# Antibody variants against a glutaredoxin family protein

The target was a glutaredoxin family protein from Actinomycetota.

Target sequence: MASRVVFYTKPGCHLCDDARGLLDAWAVPYEVVESDPRYELRVPVVELDGAVIAEAPIDERALARELGVRRRNSV

Starting antibody Fv, numbered sequentially along each chain: VH: EVQLVQSGAEVKKPGESLKISCKGSGYTFTQNFIGWVRQMPGKGLEWMGVILPPSDFTRYSPSFQGQVTISADKSISTAYLQWSSLKASDTAMYYCARVRLDSTPDDIDYYMDVWGKGTTVTVSS VL: QSVLTQPPSASGTPGQRVTISCSGSSSNIGDDDVYWYQQLPGTAPKLFIYRNNERPSGVPDRFSGSKSGTSASLAISGLRSEDEADYYCAADKGLLLIWVFGTGTKVTVL

The predicted pose of the binder on its target:
Amino acid sequence: MASRVVFYTKPGCHLCDDARGLLDAWAVPYEVVESDPRYELRVPVVELDGAVIAEAPIDERALARELGVRRRNSV
Amino acid sequence: EVQLVQSGAEVKKPGESLKISCKGSGYTFTQNFIGWVRQMPGKGLEWMGVILPPSDFTRYSPSFQGQVTISADKSISTAYLQWSSLKASDTAMYYCARVRLDSTPDDIDYYMDVWGKGTTVTVSS
Amino acid sequence: QSVLTQPPSASGTPGQRVTISCSGSSSNIGDDDVYWYQQLPGTAPKLFIYRNNERPSGVPDRFSGSKSGTSASLAISGLRSEDEADYYCAADKGLLLIWVFGTGTKVTVL
């Protein structure tokens, strides 16, 4: 069962473009929503299954962990 | 037989521009990443940045952001490293490397598995 | 600005075991895999260890890697004269495509 990732962005957002490129590099499937009024001043925003897991300023290392792209060495 | 063929040695003066190349063969260029590594004379390896040819997305080490341009021409399977104005401190060996995406059920990894032979760049007055 | 710290040199006689440390922090080695590269004099680096302890095809099994906490180690058992080279550890900072190399270790065979 695949998790649902939603990426919120807006036109001219360079930080959004960089975060989106990283999601692409990680091969994470995601849906794009542009100019959502809830997040206009907070983009980039990433939701996982309806919960916000990252927003500006994005901690990219933490985002990788939340999305499960980061190797886990724990039991 | 994966190969990365780099352009020949360069001797330049400060202030000149330069674009060096890295041509991939023996694999699908657009399904792999190309990274660039600097090695100054007698020094260790330094990561400069990477390009993702499918999207042209680039990511630079903070030390090199704004100092160089990484680009690619997918039609000829070639990545480039470019300076608009060389400095004497740019004197170094420059390697390109294929950064392979390796996915397992439990993880995703990126690592440099194939390296070019390097391009020597000498910048002196 | 992160760096992975390695001893500048290590040495041994043929047949001995040489171990090279790679020390980092929680922000690079702690959650990330460690890779090792051999660089023979005048040549490009070559991947010797990936994913902390795996060897590519063609790398002798006398090379082994390990990782514990924020440290990693490369061991060369049965040291041979052809092992004389520089060795670098490396990690990708949290899969950010910003690699960090170790400071490098020159291995000398006495």

All structures and binding changes described here were computed, and none was measured.

## Heavy p.Asp107Arg

Arginine at heavy 107 was predicted to make little difference and was not kept. The original aspartate, in CDR-H3, hydrogen-bonded to the backbone of target Arg71. Arginine instead lay against target Arg72, where new packing may have offset the lost bond and the closeness of like charges.

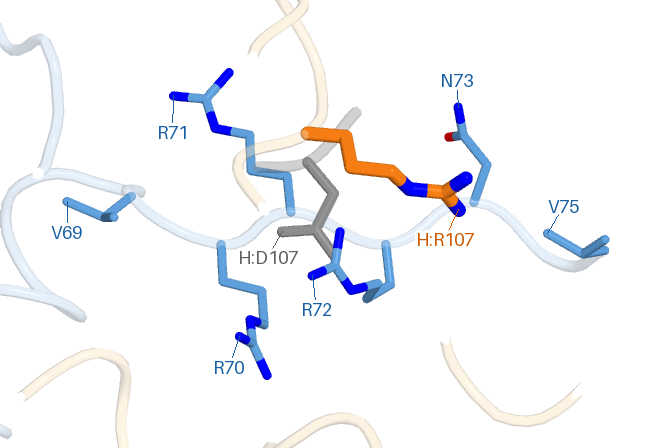
Heavy p.Asp107Arg, old side chain gray and new orange, with target Arg70, Arg71 and Arg72 in blue. The close-ups each come from a single predicted structure, whose polar contacts are dashed; the discussion ignores those that don't recur across predictions.

## Heavy p.Arg59Ile + light p.Ser27Lys + p.Asp31Pro + p.Leu96Val

These replacements were predicted to destabilize the complex severely. Heavy Arg59, in CDR-H2, had formed salt bridges with target Asp18 and Glu60, which isoleucine cannot do. Light Ser27 had bonded through its backbone to target Arg61, light Leu96 had rested on target Glu60, and light Asp31 had been peripheral. The variant could not be placed reliably, and no single replacement could be blamed.

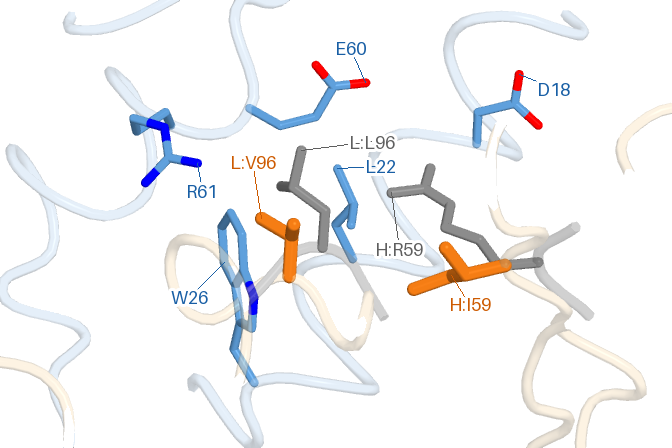
Light p.Leu96Val and heavy p.Arg59Ile with target Asp18, Leu22 and Glu60.

## Heavy p.Arg59Phe

Phenylalanine alone at heavy 59 brought a predicted loss. Arginine had both paired with the target's acids and packed against target Leu22. The new geometry was uncertain, but the result suggested that hydrophobic bulk could not substitute for the charge.

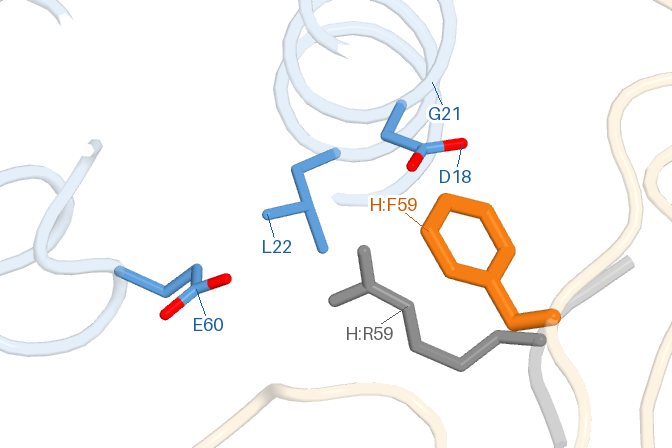
Heavy p.Arg59Phe with target Asp18, Leu22 and Glu60.

## Light p.Ser27Tyr + p.Asn28Lys + p.Asp33Trp + p.Leu96Val

The predicted effect of this set was neutral, and the working design stayed unchanged. Light Trp33 gained packing against target Arg71 and Arg72, light Val96 still met target Glu60, and light 28 remained without a lasting partner. As the antibody shifted, light 27 lost its bond to target Arg61, heavy Tyr110 its bond to target Trp26, and light Leu95 its contact with target Arg70. Gains and losses may have cancelled.

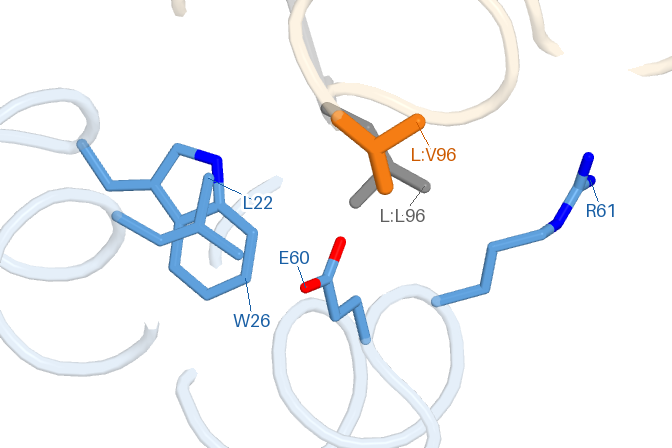
Light p.Leu96Val with target Leu22, Trp26, Glu60 and Arg61.

## Heavy p.Ile108Val

Shortening heavy Ile108 to valine was expected neither to help nor to hurt, so isoleucine stayed. It had nestled against target Trp26 and Val69. Valine met target Val69 and Arg70 instead, adding a main-chain hydrogen bond with the latter, while heavy Tyr110 lost its bond to target Trp26. Either branched hydrophobe seemed acceptable.

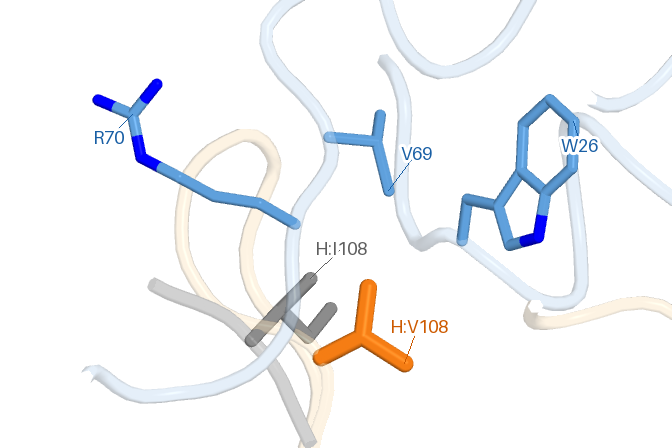
Heavy p.Ile108Val with target Trp26, Val69 and Arg70.

## Heavy p.Arg59Leu + p.Asp109Asn + light p.Asp31Tyr + p.Leu95Ile

A large predicted loss followed these replacements, and no dependable arrangement emerged. Heavy Asp109 and light Asp31 had made little contact, whereas light Leu95, in CDR-L3, had sat against target Trp26, Val69 and Arg70. Removing the heavy Arg59 salt bridges was a plausible cause, though reshaping light 95 could have contributed.

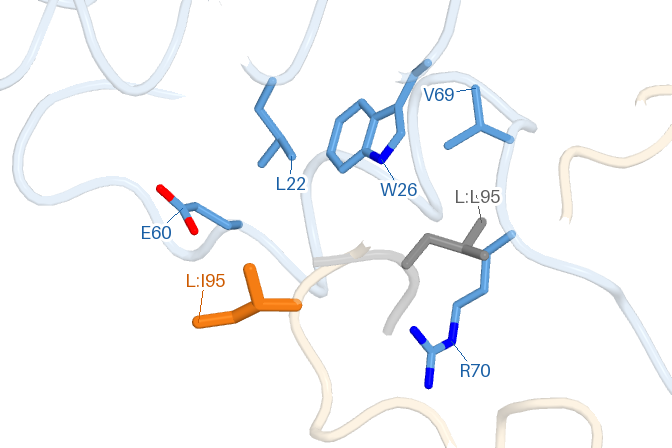
Light p.Leu95Ile, laid onto the working design's pose, with target Trp26, Val69 and Arg70.

## Light p.Asp31Lys

Reversing the charge at light 31 left predicted stability about level and was not adopted. Aspartate in this CDR-L1 position had grazed target Arg70 and Asn73. After a shift in orientation, lysine only brushed target Arg61 and Ser74, probably too lightly for its charge to matter.

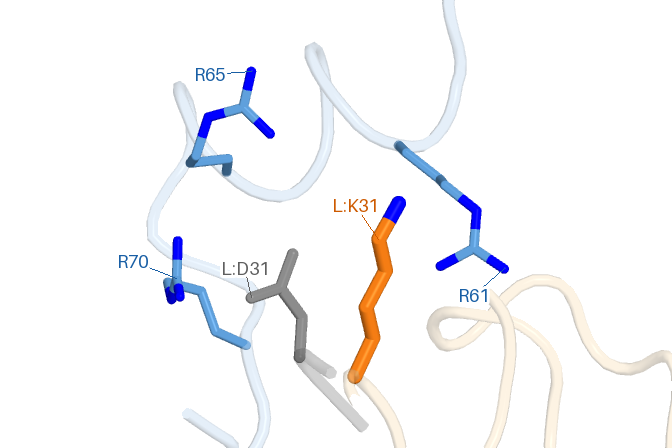
Light p.Asp31Lys with target Arg61, Arg65 and Arg70.

## Heavy p.Phe57Tyr + p.Asp107Ser + light p.Asp31Ser + p.Lys93Asp

This combination was expected to hurt. Heavy Phe57 had covered target Asp18, Gly21 and Leu22, heavy Asp107 had bonded to target Arg71, and both light residues had been marginal. Tyrosine's hydroxyl may have fitted poorly against the target helix, but without a trustworthy structure or an isolated replacement, the cause stayed open.

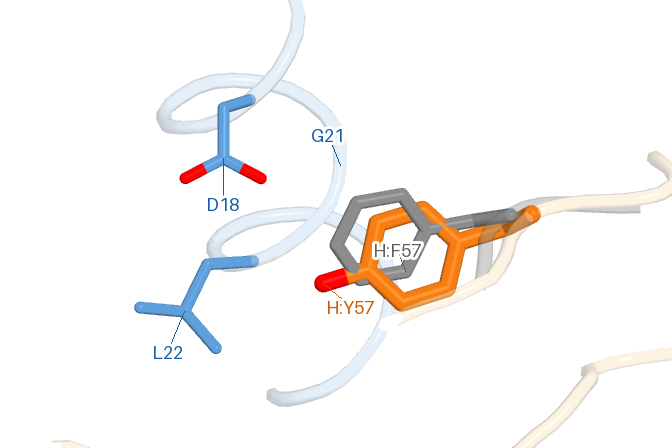
Heavy p.Phe57Tyr, laid onto the working design's pose, with target Asp18, Gly21 and Leu22.

## Heavy p.Arg59Thr

With threonine at heavy 59, the predicted effect was strongly negative. Its contacts could not be established, but a short, neutral side chain cannot reproduce arginine's salt bridges to target Asp18 and Glu60. Polarity alone appeared insufficient.

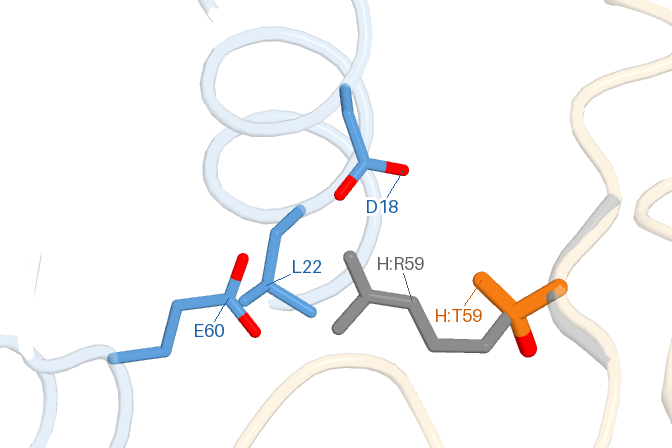
Heavy p.Arg59Thr, laid onto the working design's pose, with target Asp18, Leu22 and Glu60.

## Heavy p.Phe57Asn

Asparagine at heavy 57 was predicted to destabilize the complex greatly. The CDR-H2 phenylalanine had lain over target Gly21 and its neighbors, where glycine's lack of a side chain leaves room for a flat ring. A small polar amide probably could not cover that surface, although its placement was unresolved.

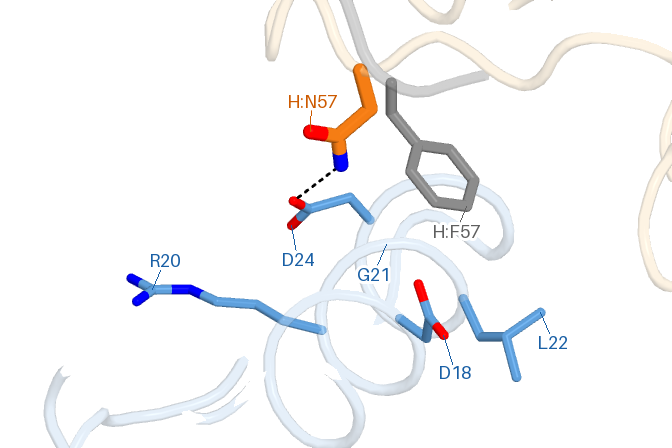
Heavy p.Phe57Asn with target Asp18, Gly21 and Leu22.

## Heavy p.Phe57Ser + light p.Ser27Leu + p.Gly94Ser + p.Leu95Glu

Together these gave a steep predicted loss, with no reliable binding geometry. The variant removed the heavy Phe57 ring and put a charge where light Leu95 had met hydrophobic target Trp26 and Val69. Either could have been costly, and neither was separable from the changes at light 27 and 94, previously near target Arg61.

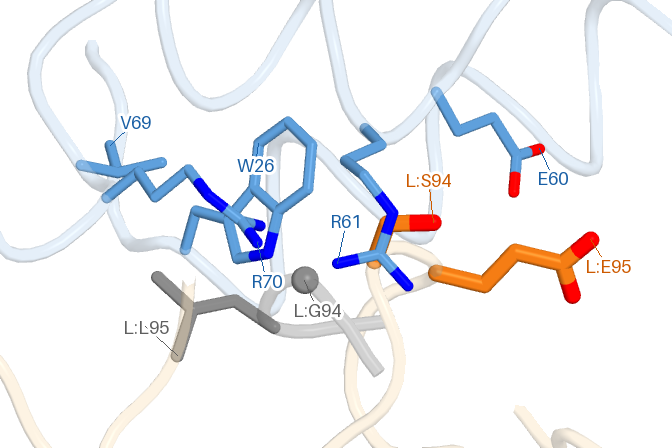
Light p.Leu95Glu + p.Gly94Ser, laid onto the working design's pose, with target Trp26, Arg61 and Val69.

## Heavy p.Asp107Gln

Glutamine at heavy 107 produced no appreciable predicted change and was set aside. It traded the hydrogen bond to target Arg71 for packing against target Arg72, which light Arg51 also approached despite their like charges. Heavy Ile108 gained a backbone bond with target Arg70, while heavy Tyr110 and light Ser27 lost bonds to target Trp26 and Arg61, respectively. The exchange seemed roughly even.

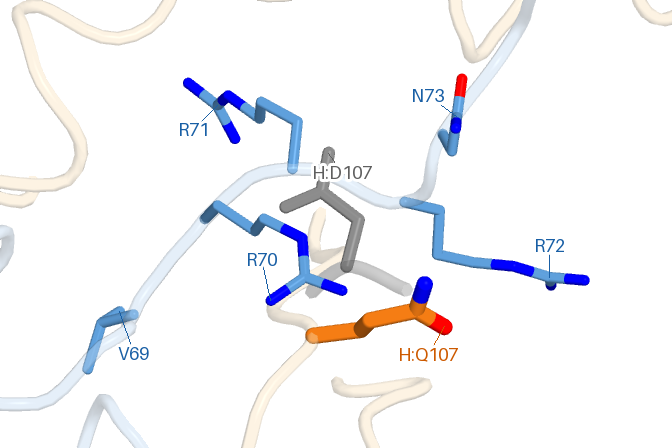
Heavy p.Asp107Gln with target Arg70, Arg71 and Arg72.

## Light p.Asp33Tyr

Tyrosine at light 33 was predicted to be neutral and was not retained. Aspartate had lacked a consistent partner, whereas the ring leaned on target Arg70. An added contact did not guarantee a predicted gain.

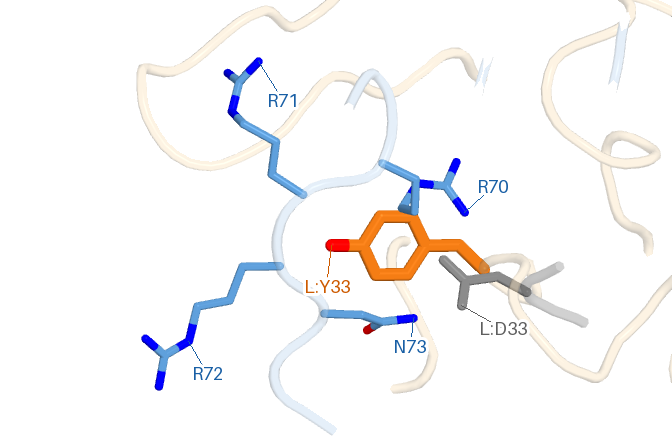
Light p.Asp33Tyr with target Arg70 through Asn73.

## Heavy p.Phe33Leu

Leucine at heavy 33 was predicted to stabilize the complex and entered the working design. The CDR-H1 phenylalanine had only skimmed target Ala25, and leucine made no lasting contact itself. The antibody shifted, however, bringing heavy Leu52 against target Asp24 and heavy Pro105 against target Ala27 and Val28. Removing the ring may have let neighboring loops settle closer.

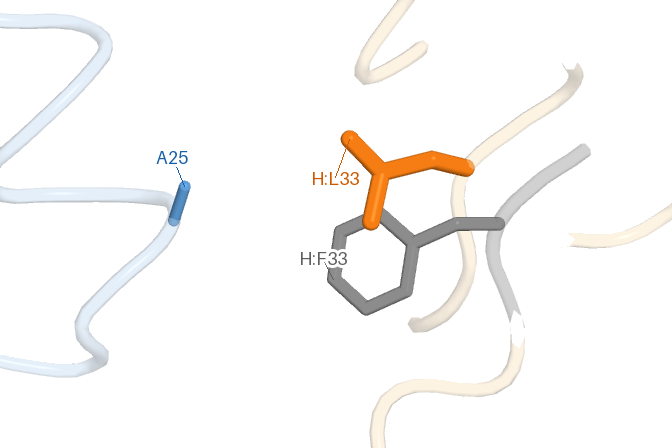
Heavy p.Phe33Leu with target Ala25.

## Heavy p.Ser55Asn + p.Phe57Leu + p.Arg59Lys + light p.Arg51Val

This variant was expected to hurt badly, and its contacts remained uncertain. Heavy Ser55 had scarcely reached target Asp24, and light Arg51 had lain against target Arg72. Heavy 57 stayed hydrophobic and heavy 59 stayed positive, hinting that the particular shapes of phenylalanine and arginine mattered around target Asp18 and Leu22, though neither replacement was tested alone.

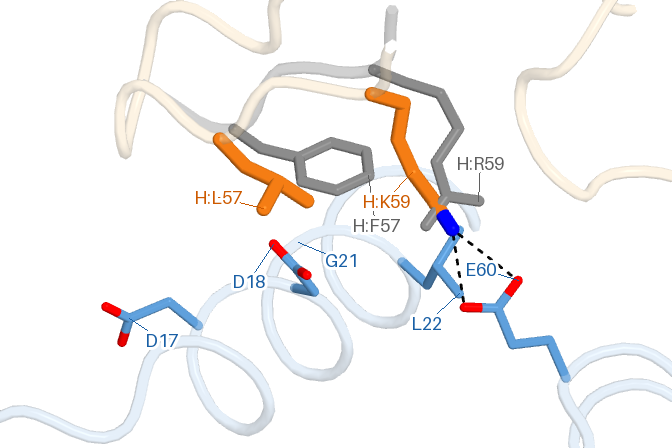
Heavy p.Phe57Leu + p.Arg59Lys with target Asp18, Gly21, Leu22 and Glu60.

## Heavy p.Tyr110Leu

A predicted gain came with leucine at heavy 110, which was carried forward. The CDR-H3 tyrosine had hydrogen-bonded to the backbone of target Ala25, while leucine found no regular partner. Elsewhere, light Leu97 gained packing against target Leu22, and the light Arg51 backbone bonded to target Ser74. The benefit therefore seemed indirect.

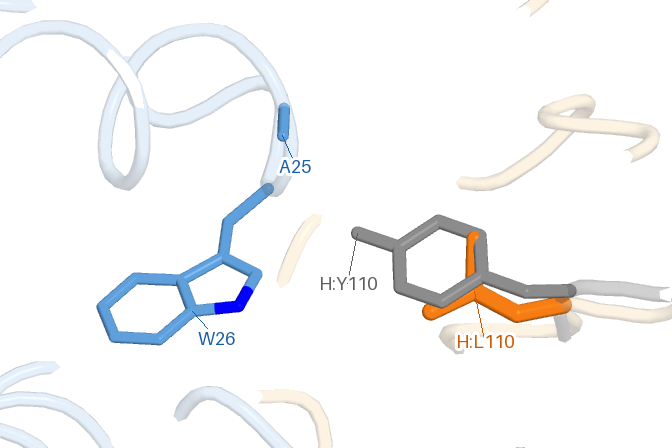
Heavy p.Tyr110Leu with target Ala25 and Trp26.

## Heavy p.Leu33Phe

Restoring phenylalanine at heavy 33 had a strongly negative predicted effect, so leucine stayed. Unlike leucine, the ring pressed against target Ala25, and heavy Asp107 gained a bond to the backbone of target Arg72. But heavy Leu101 lost target Ala25, and heavy Pro105 lost target Ala27 and Val28. Bulk here apparently kept CDR-H3 from seating well.

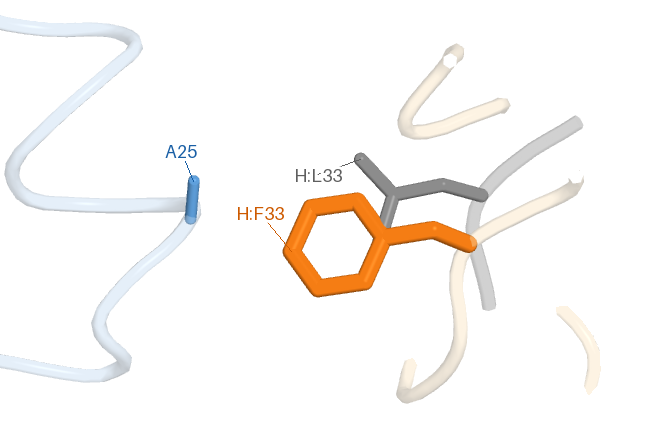
Heavy p.Leu33Phe with target Ala25.

## Heavy p.Leu101Arg + p.Asp109Ser + light p.Asp31Gly + p.Leu95Tyr

The predicted effect was positive, and all four replacements joined the working design. Where heavy Leu101 had simply touched target Ala25, arginine hydrogen-bonded to its backbone and stretched along target Trp26 and Ala27. Light Tyr95 kept the backbone bond to target Trp26 and the packing against Arg70, exchanging target Arg71 for Ala64 and Val69. Heavy Ser109 gave up a salt bridge with target Arg72, and the backbone bond from light 31 moved from target Arg71 to Arg70.

As the antibody repositioned, heavy Asp106 and Ile108 gained main-chain bonds with target Arg71 and Val69, respectively. Heavy Phe57 and Arg59 left target Leu22, and heavy Pro105 left target Ala27. The new packing and backbone pairing may have outweighed these losses, but no replacement could be credited individually.

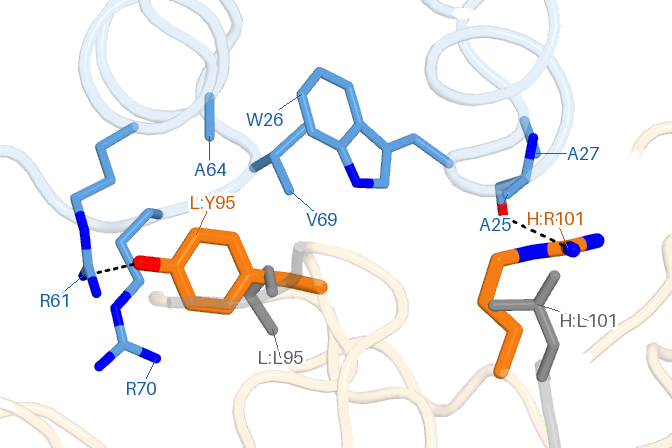
Light p.Leu95Tyr and heavy p.Leu101Arg with target Ala25, Trp26, Ala27, Ala64 and Val69.

## The final design and what the target favored

The best design combined heavy p.Phe33Leu + p.Leu101Arg + p.Asp109Ser + p.Tyr110Leu with light p.Asp31Gly + p.Leu95Tyr. It showed a large predicted gain over the start, with moderate confidence in the modelled interface.

Final sequence: VH: EVQLVQSGAEVKKPGESLKISCKGSGYTFTQNLIGWVRQMPGKGLEWMGVILPPSDFTRYSPSFQGQVTISADKSISTAYLQWSSLKASDTAMYYCARVRRDSTPDDISLYMDVWGKGTTVTVSS VL: QSVLTQPPSASGTPGQRVTISCSGSSSNIGGDDVYWYQQLPGTAPKLFIYRNNERPSGVPDRFSGSKSGTSASLAISGLRSEDEADYYCAADKGYLLIWVFGTGTKVTVL

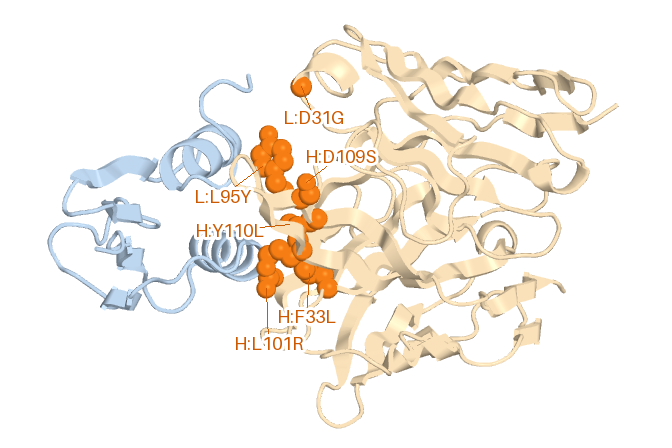
The final complex, target pale blue and antibody pale orange, with side chains that differ from the start as orange spheres.

The predictions favored phenylalanine at heavy 57, over target Asp18 and Gly21, and arginine at heavy 59, paired with target Glu60. Every variant that altered either was expected to hurt.

Around target Trp26 and Val69, the favored combination offered a long hydrogen-bond donor at heavy 101, a branched hydrophobe at heavy 108 and an aromatic ring at light 95. The target's Val69 to Arg71 loop was met by backbone bonds from heavy 106, heavy 108 and light 31, and by a salt bridge from light Asp32. Leucines at heavy 52 and light 96 and 97 added packing against the target helices.

Leucine was also preferred to the original rings at heavy 33 and 110, apparently because it let other residues reach the target, while single replacements at heavy 107 and light 31 and 33 offered little. Above all, the predictions argued against a bulky ring at heavy 33, a small polar residue at heavy 57 and an uncharged one at heavy 59.